# Designing an antibody Fv against a PTS EIIB type-3 domain-containing protein

The target is a PTS EIIB type-3 domain-containing protein from Actinomycetota.

Target sequence, possibly a single domain: MTQVLVVCAAGASSTFLVRRLTDLASAAGLTWSFAPSSVDSIRDDSTSIVAVSSHVATPQVLDSLITRGISHVVLPDTVRGGFGAEDALAEILSFVDDNDGHAGSIVEPHRVEGTN

Starting Fv, with its heavy chain (HC) and light chain (LC) each numbered sequentially: VH: QVQLVQSGAEVKKPGASVKVSCKASGYTFTRNYINWMRQAPGQGLEWMGWIDPSDGETTYADKFQGRVTFTLDTSISTAYMELSRLRSDDTAVYYCARLSRWFGSFDYWGQGTLVTVSS VL: DVVMTQSPLSLPVTLGQPASISCRSSQSLEDLKHRHHLHWYLQKPGQSPQLLIYLVIIRKSGVPDRFSGSGSGTDFTLKISRVEAEDVGVYYCMQWLGNRATFGQGTKLEIK

All structures and binding effects here are computed predictions, not experimental measurements.

## Round 1

Problem: What does HC R31Q/D52N do? In CDR-H1, Arg31 rests against target Asp100, while Asp52 in CDR-H2 has no steady partner.

Solution: Predicted affinity falls sharply, and no reliable pose emerges. Losing a positive charge beside an acidic patch may contribute.

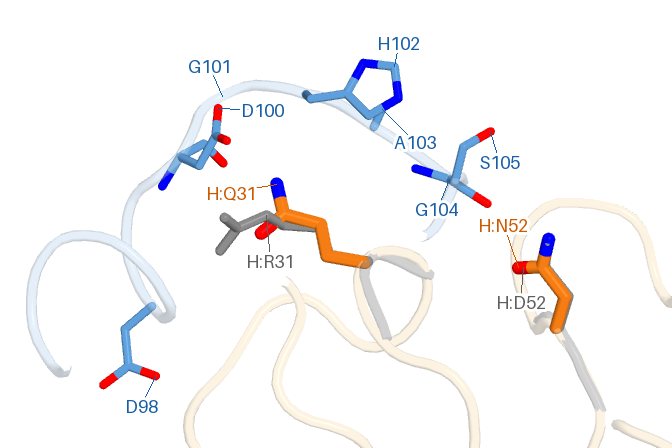
HC R31Q/D52N overlaid on the earlier pose near target Asp98 and Asp100, with old side chains gray, new ones orange and target residues blue. Throughout, dashed lines are the polar contacts of just the one model drawn; some don't hold up in repeat predictions, and the text doesn't count them.

## Round 2

Problem: In CDR-L2, Arg59 forms a salt bridge with target Asp87, and Ser61 hydrogen-bonds to target Glu91. How does LC R59H/S61T fare?

Solution: Predicted binding is essentially unchanged, so the starting design remains the current lead. Thr61 meets target Ala90, which His59 only grazes. The lost polar contacts seem dispensable, or offset by gains elsewhere.

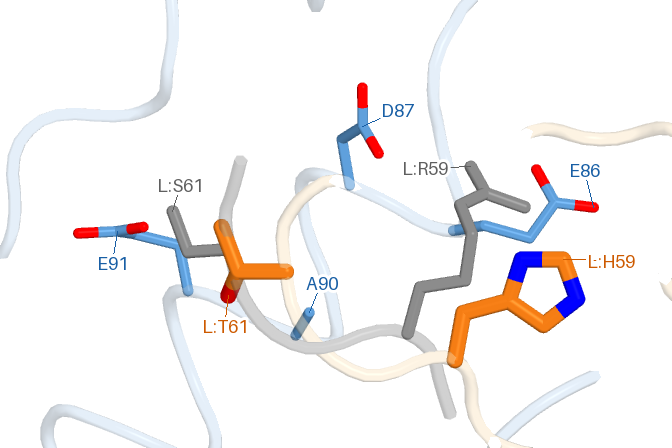
LC R59H/S61T beside target Asp87, Ala90 and Glu91.

## Round 3

Problem: What follows from HC S100A/W102D in CDR-H3? Ser100 hydrogen-bonds to target Asp97, and Trp102 lies against target Val96, Asp97, Asp100 and Val107.

Solution: The calculation strongly disfavors the pair and finds no dependable pose. Trading a large ring for a carboxylate probably sacrifices packing and repels the target's aspartates.

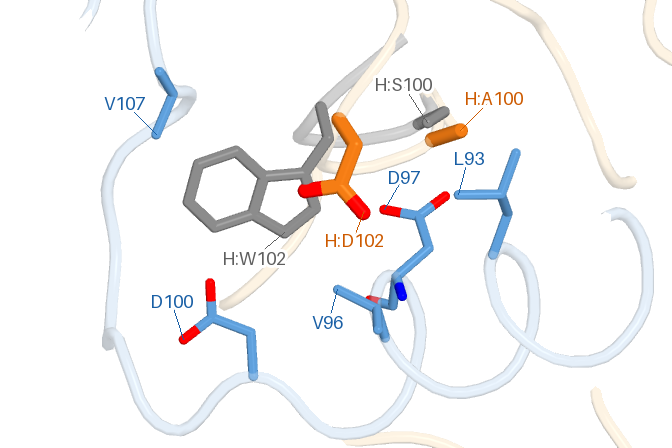
HC S100A/W102D overlaid on the earlier pose near target Val96, Asp97 and Asp100.

## Round 4

Problem: In CDR-L1, Arg35 touches target Gly29, and His36 makes no steady contact. What does LC R35P/H36I change?

Solution: Predicted affinity rises, making this the current lead. The pose shifts: Pro35 meets target Leu30, while Ile36 covers target Ala28 and Gly29 and forms a backbone-to-backbone hydrogen bond with Ala28. Nonpolar residues plausibly suit this uncharged helix end.

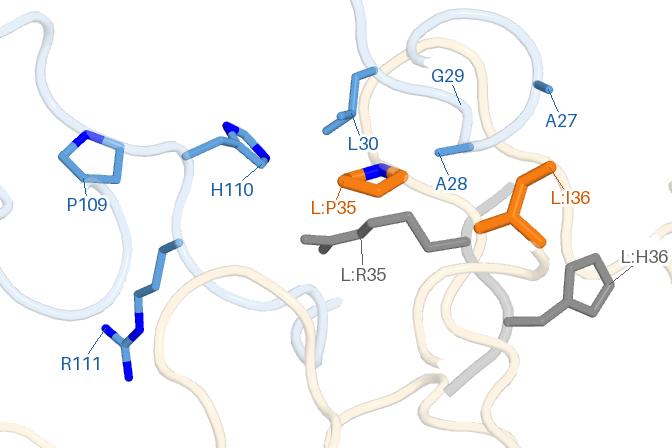
LC R35P/H36I beside target Ala28, Gly29 and Leu30.

## Round 5

Problem: How does HC Y33M/F103H with LC L55F perform? HC Tyr33 hydrogen-bonds to target Arg111, HC Phe103 sits against target Leu93 and Asp97, and LC Leu55 brushes target Ala28, Leu30 and Leu93.

Solution: The combination is predicted to impair binding severely, leaving the pose uncertain. A lost hydrogen bond, weaker nonpolar packing or crowding could each be responsible.

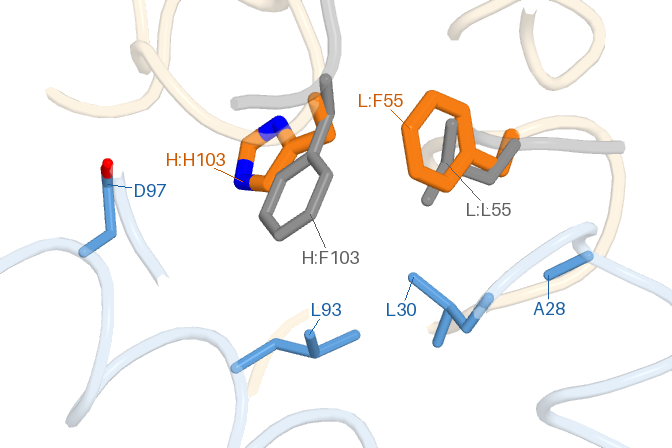
LC L55F and HC F103H near target Ala28, Leu30, Leu93 and Asp97.

## Round 6

Problem: What about HC W50S/W102F with LC I57V? HC Trp50 in CDR-H2 has no steady contact, HC Trp102 touches target Val96 and Glu108 through His110, and LC Ile57 touches target Leu24, Ala27 and Ala28.

Solution: The calculation favors this variant, which becomes the current lead. Phe102 keeps a backbone hydrogen bond to target Asp97 and fits against Val96, Asp100 and Pro109. Val57 retains both alanines, and Ser50 remains unengaged. The smaller ring may fit more easily, though its effect is not isolated.

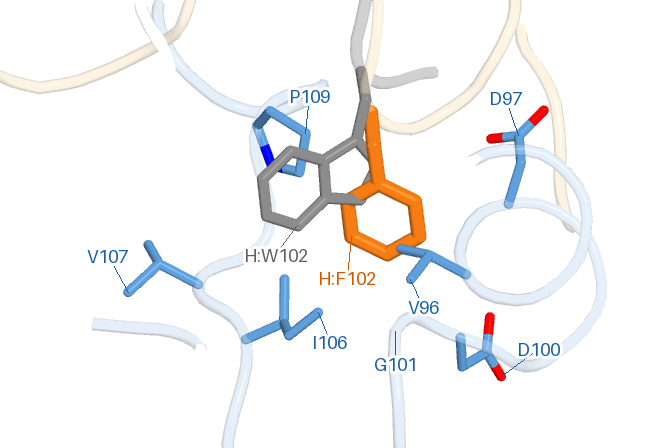
HC W102F among target Val96, Asp97, Asp100 and Pro109.

## Round 7

Problem: HC Ser100 and Phe102 both hydrogen-bond to target Asp97, and LC His34 grazes target Gly29. What happens with HC S100A/F102D plus LC H34E?

Solution: Predicted affinity drops steeply. In a shifted pose, Ala100 loses its hydrogen bond, and Glu34 makes only faint contacts. Asp102 keeps the backbone bond but loses the ring's packing and puts negative charge beside target Asp97, likely causing repulsion.

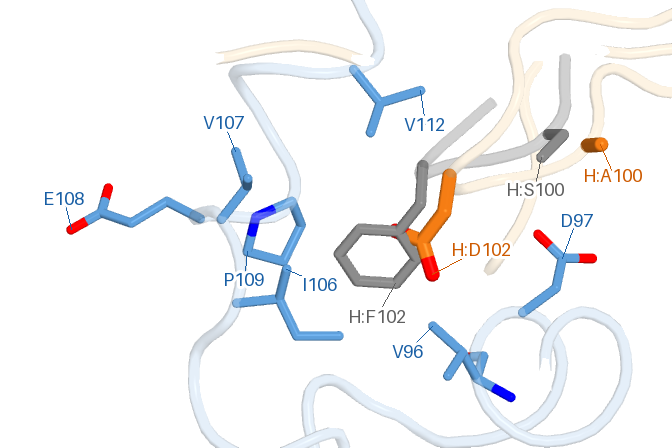
HC S100A/F102D near target Val96, Asp97 and Val112.

## Round 8

Problem: What does HC R98I with LC I58W/N99H do? HC Arg98 brushes target Asp97, LC Ile58 lies against target Leu89, Ala90 and Leu93, and LC Asn99 touches target Glu113.

Solution: This set is heavily disfavored by the calculation, with no trustworthy pose. Tryptophan may be too bulky for that helix face, and removing arginine may worsen the charge match.

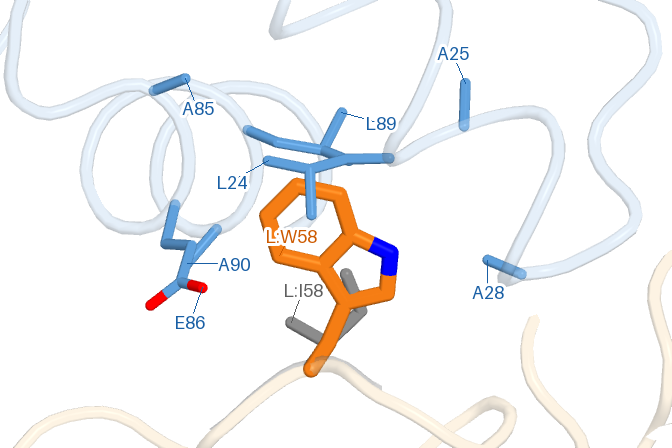
LC I58W overlaid on the earlier pose near target Ala28, Leu89 and Ala90.

## Round 9

Problem: HC Arg31 now skims target Asp97 through Asp100, while LC Ile36 holds target Ala28 and Gly29. How does HC R31Y with LC I36L compare?

Solution: Predicted affinity falls. The pose shifts, Leu36 preserves the isoleucine's contacts, and Tyr31 only grazes target Asp100. The lost positive charge is a plausible cause.

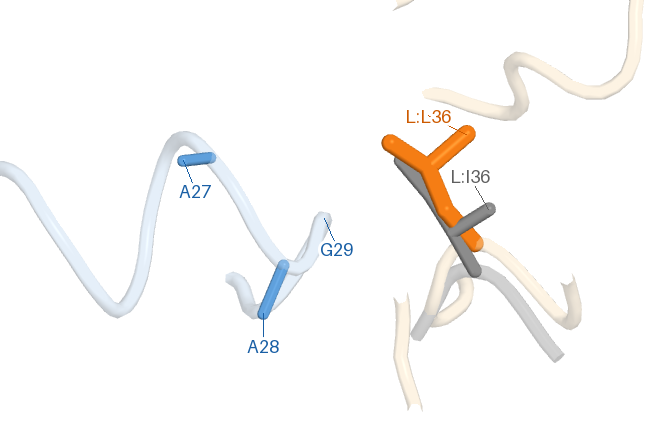
LC I36L beside target Ala27, Ala28 and Gly29.

## Round 10

Problem: What comes of HC F103W with LC H34G? Phe103 in CDR-H3 contacts target Leu93 and Asp97, while His34 in CDR-L1 scarcely reaches target Gly29.

Solution: The pair is predicted to improve binding and is carried into the current lead. Trp103 keeps those contacts, adds target Trp32, Val96 and Ile106, and hydrogen-bonds to the Leu93 backbone. Gly34 stays peripheral. The indole's larger surface and NH donor probably help, although the mutations are not tested separately.

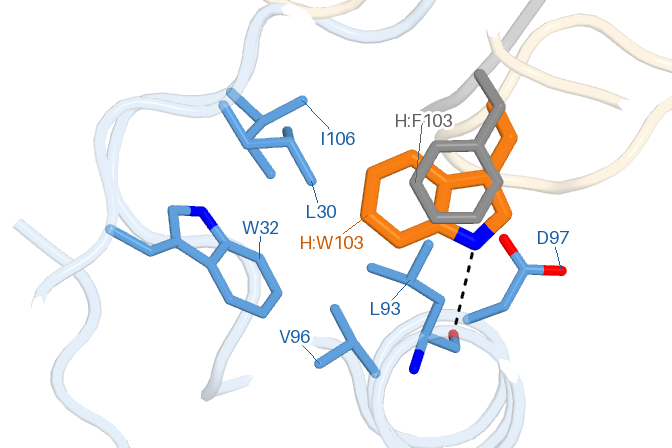
HC F103W among target Trp32, Leu93, Val96 and Ile106.

## Round 11

Problem: LC Leu55 touches target Ala28, LC Arg59 brushes target Glu86, Asp87 and Ala90, and LC Asn99 meets target His110. What is the effect of LC L55E/R59N/N99L?

Solution: Predicted binding is greatly impaired, and the pose cannot be placed reliably. Making CDR-L2 more negative likely suits neither the nonpolar patch nor the nearby acids.

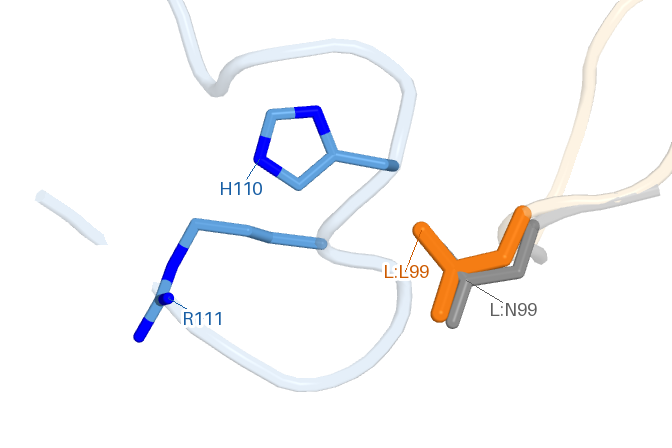
LC N99L overlaid on the earlier pose near target His110 and Arg111.

## Round 12

Problem: How does HC N32H/D107G with LC I58V fare? HC Asn32 lacks a steady partner, HC Asp107 sits near the like-charged target Asp97, and LC Ile58 contacts target Ala28, Leu89, Ala90 and Leu93.

Solution: Predicted affinity holds about level, and the current lead stays. His32 grazes target Asp97, Gly107 removes the charge conflict, and Val58 keeps only target Ala90 and Leu93. Reduced repulsion and reduced packing may cancel.

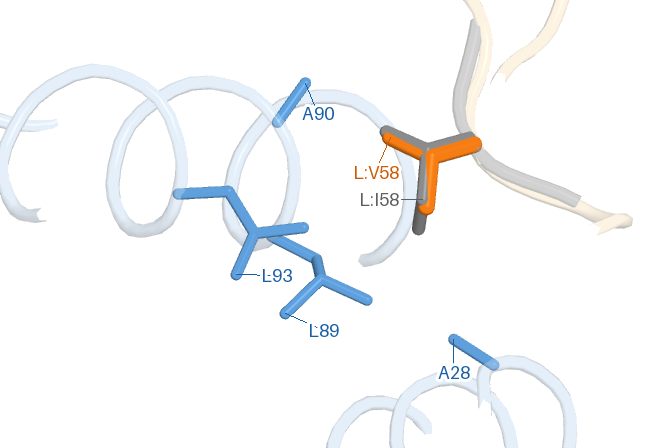
LC I58V beside target Ala28, Leu89, Ala90 and Leu93.

## Round 13

Problem: Neither Glu30 in CDR-L1 nor Lys60 in CDR-L2 steadily contacts the target. What does LC E30S/K60Y do?

Solution: The calculation is roughly indifferent, and the current lead is retained. Neither replacement engages the target, which probably explains the result.

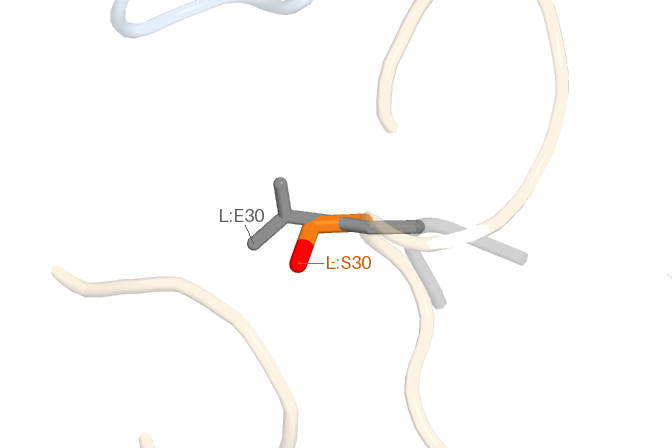
LC E30S, with no target residue close enough to draw.

## Round 14

Problem: What happens with HC R31S plus LC P35N? Arg31 now forms a salt bridge with target Asp100, touches Asp98 and hydrogen-bonds to the Asp97 backbone. Pro35 rests on target Leu30.

Solution: These mutations are predicted to impair binding. Ser31 merely brushes target Arg111, Asn35 grazes target Gly29, and LC Ile36 loses its backbone bond to target Ala28. New CDR-H3 contacts apparently cannot make up for losses at both sites.

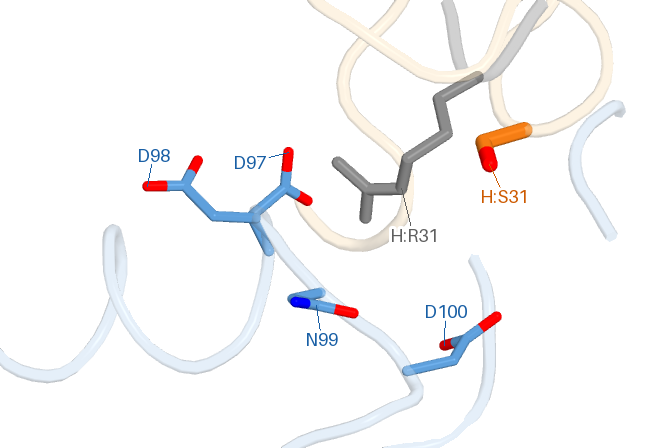
HC R31S near target Asp97, Asp98 and Asp100.

## The resulting design

The best design comes from round 10 and carries HC W50S/W102F/F103W and LC H34G/R35P/H36I/I57V. It has a confidently modelled interface and is predicted to bind far better than the start.

Final sequence: VH: QVQLVQSGAEVKKPGASVKVSCKASGYTFTRNYINWMRQAPGQGLEWMGSIDPSDGETTYADKFQGRVTFTLDTSISTAYMELSRLRSDDTAVYYCARLSRFWGSFDYWGQGTLVTVSS VL: DVVMTQSPLSLPVTLGQPASISCRSSQSLEDLKGPIHLHWYLQKPGQSPQLLIYLVVIRKSGVPDRFSGSGSGTDFTLKISRVEAEDVGVYYCMQWLGNRATFGQGTKLEIK

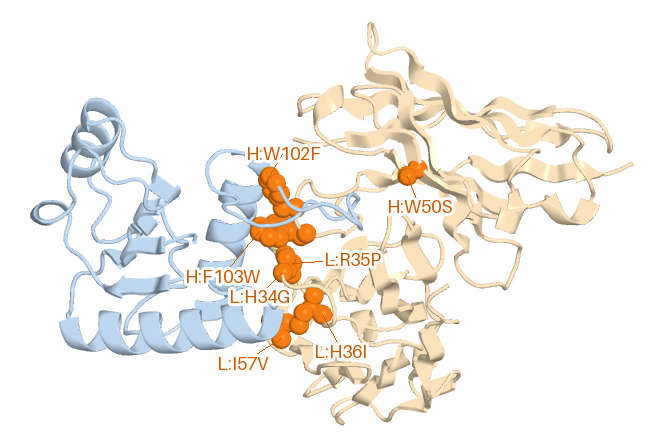
The final complex, with the target pale blue, the binder pale orange and mutated side chains as orange spheres.

## What this target wants

The predictions favor aromatic residues in CDR-H3: phenylalanine at HC 102 against target Val96 and Asp97, and tryptophan at HC 103 reaching target Trp32, Leu93 and Ile106. They also favor positive charge nearby, with HC Arg31 and Arg101 pairing with target Asp100.

On the light chain, the favored side chains are nonpolar and modest in size. LC Pro35 and Ile36 cover target Ala28 through Leu30, supported by a backbone hydrogen bond, while LC Leu55, Val57 and Ile58 line the helices around target Ala28 and Leu93.

The calculations argue against aspartate at HC 102 together with loss of HC Ser100, against replacing HC Arg31 and, more tentatively, against bulky or acidic residues in the nonpolar patch of CDR-L2. Because every round combines mutations, each single-position preference remains an inference.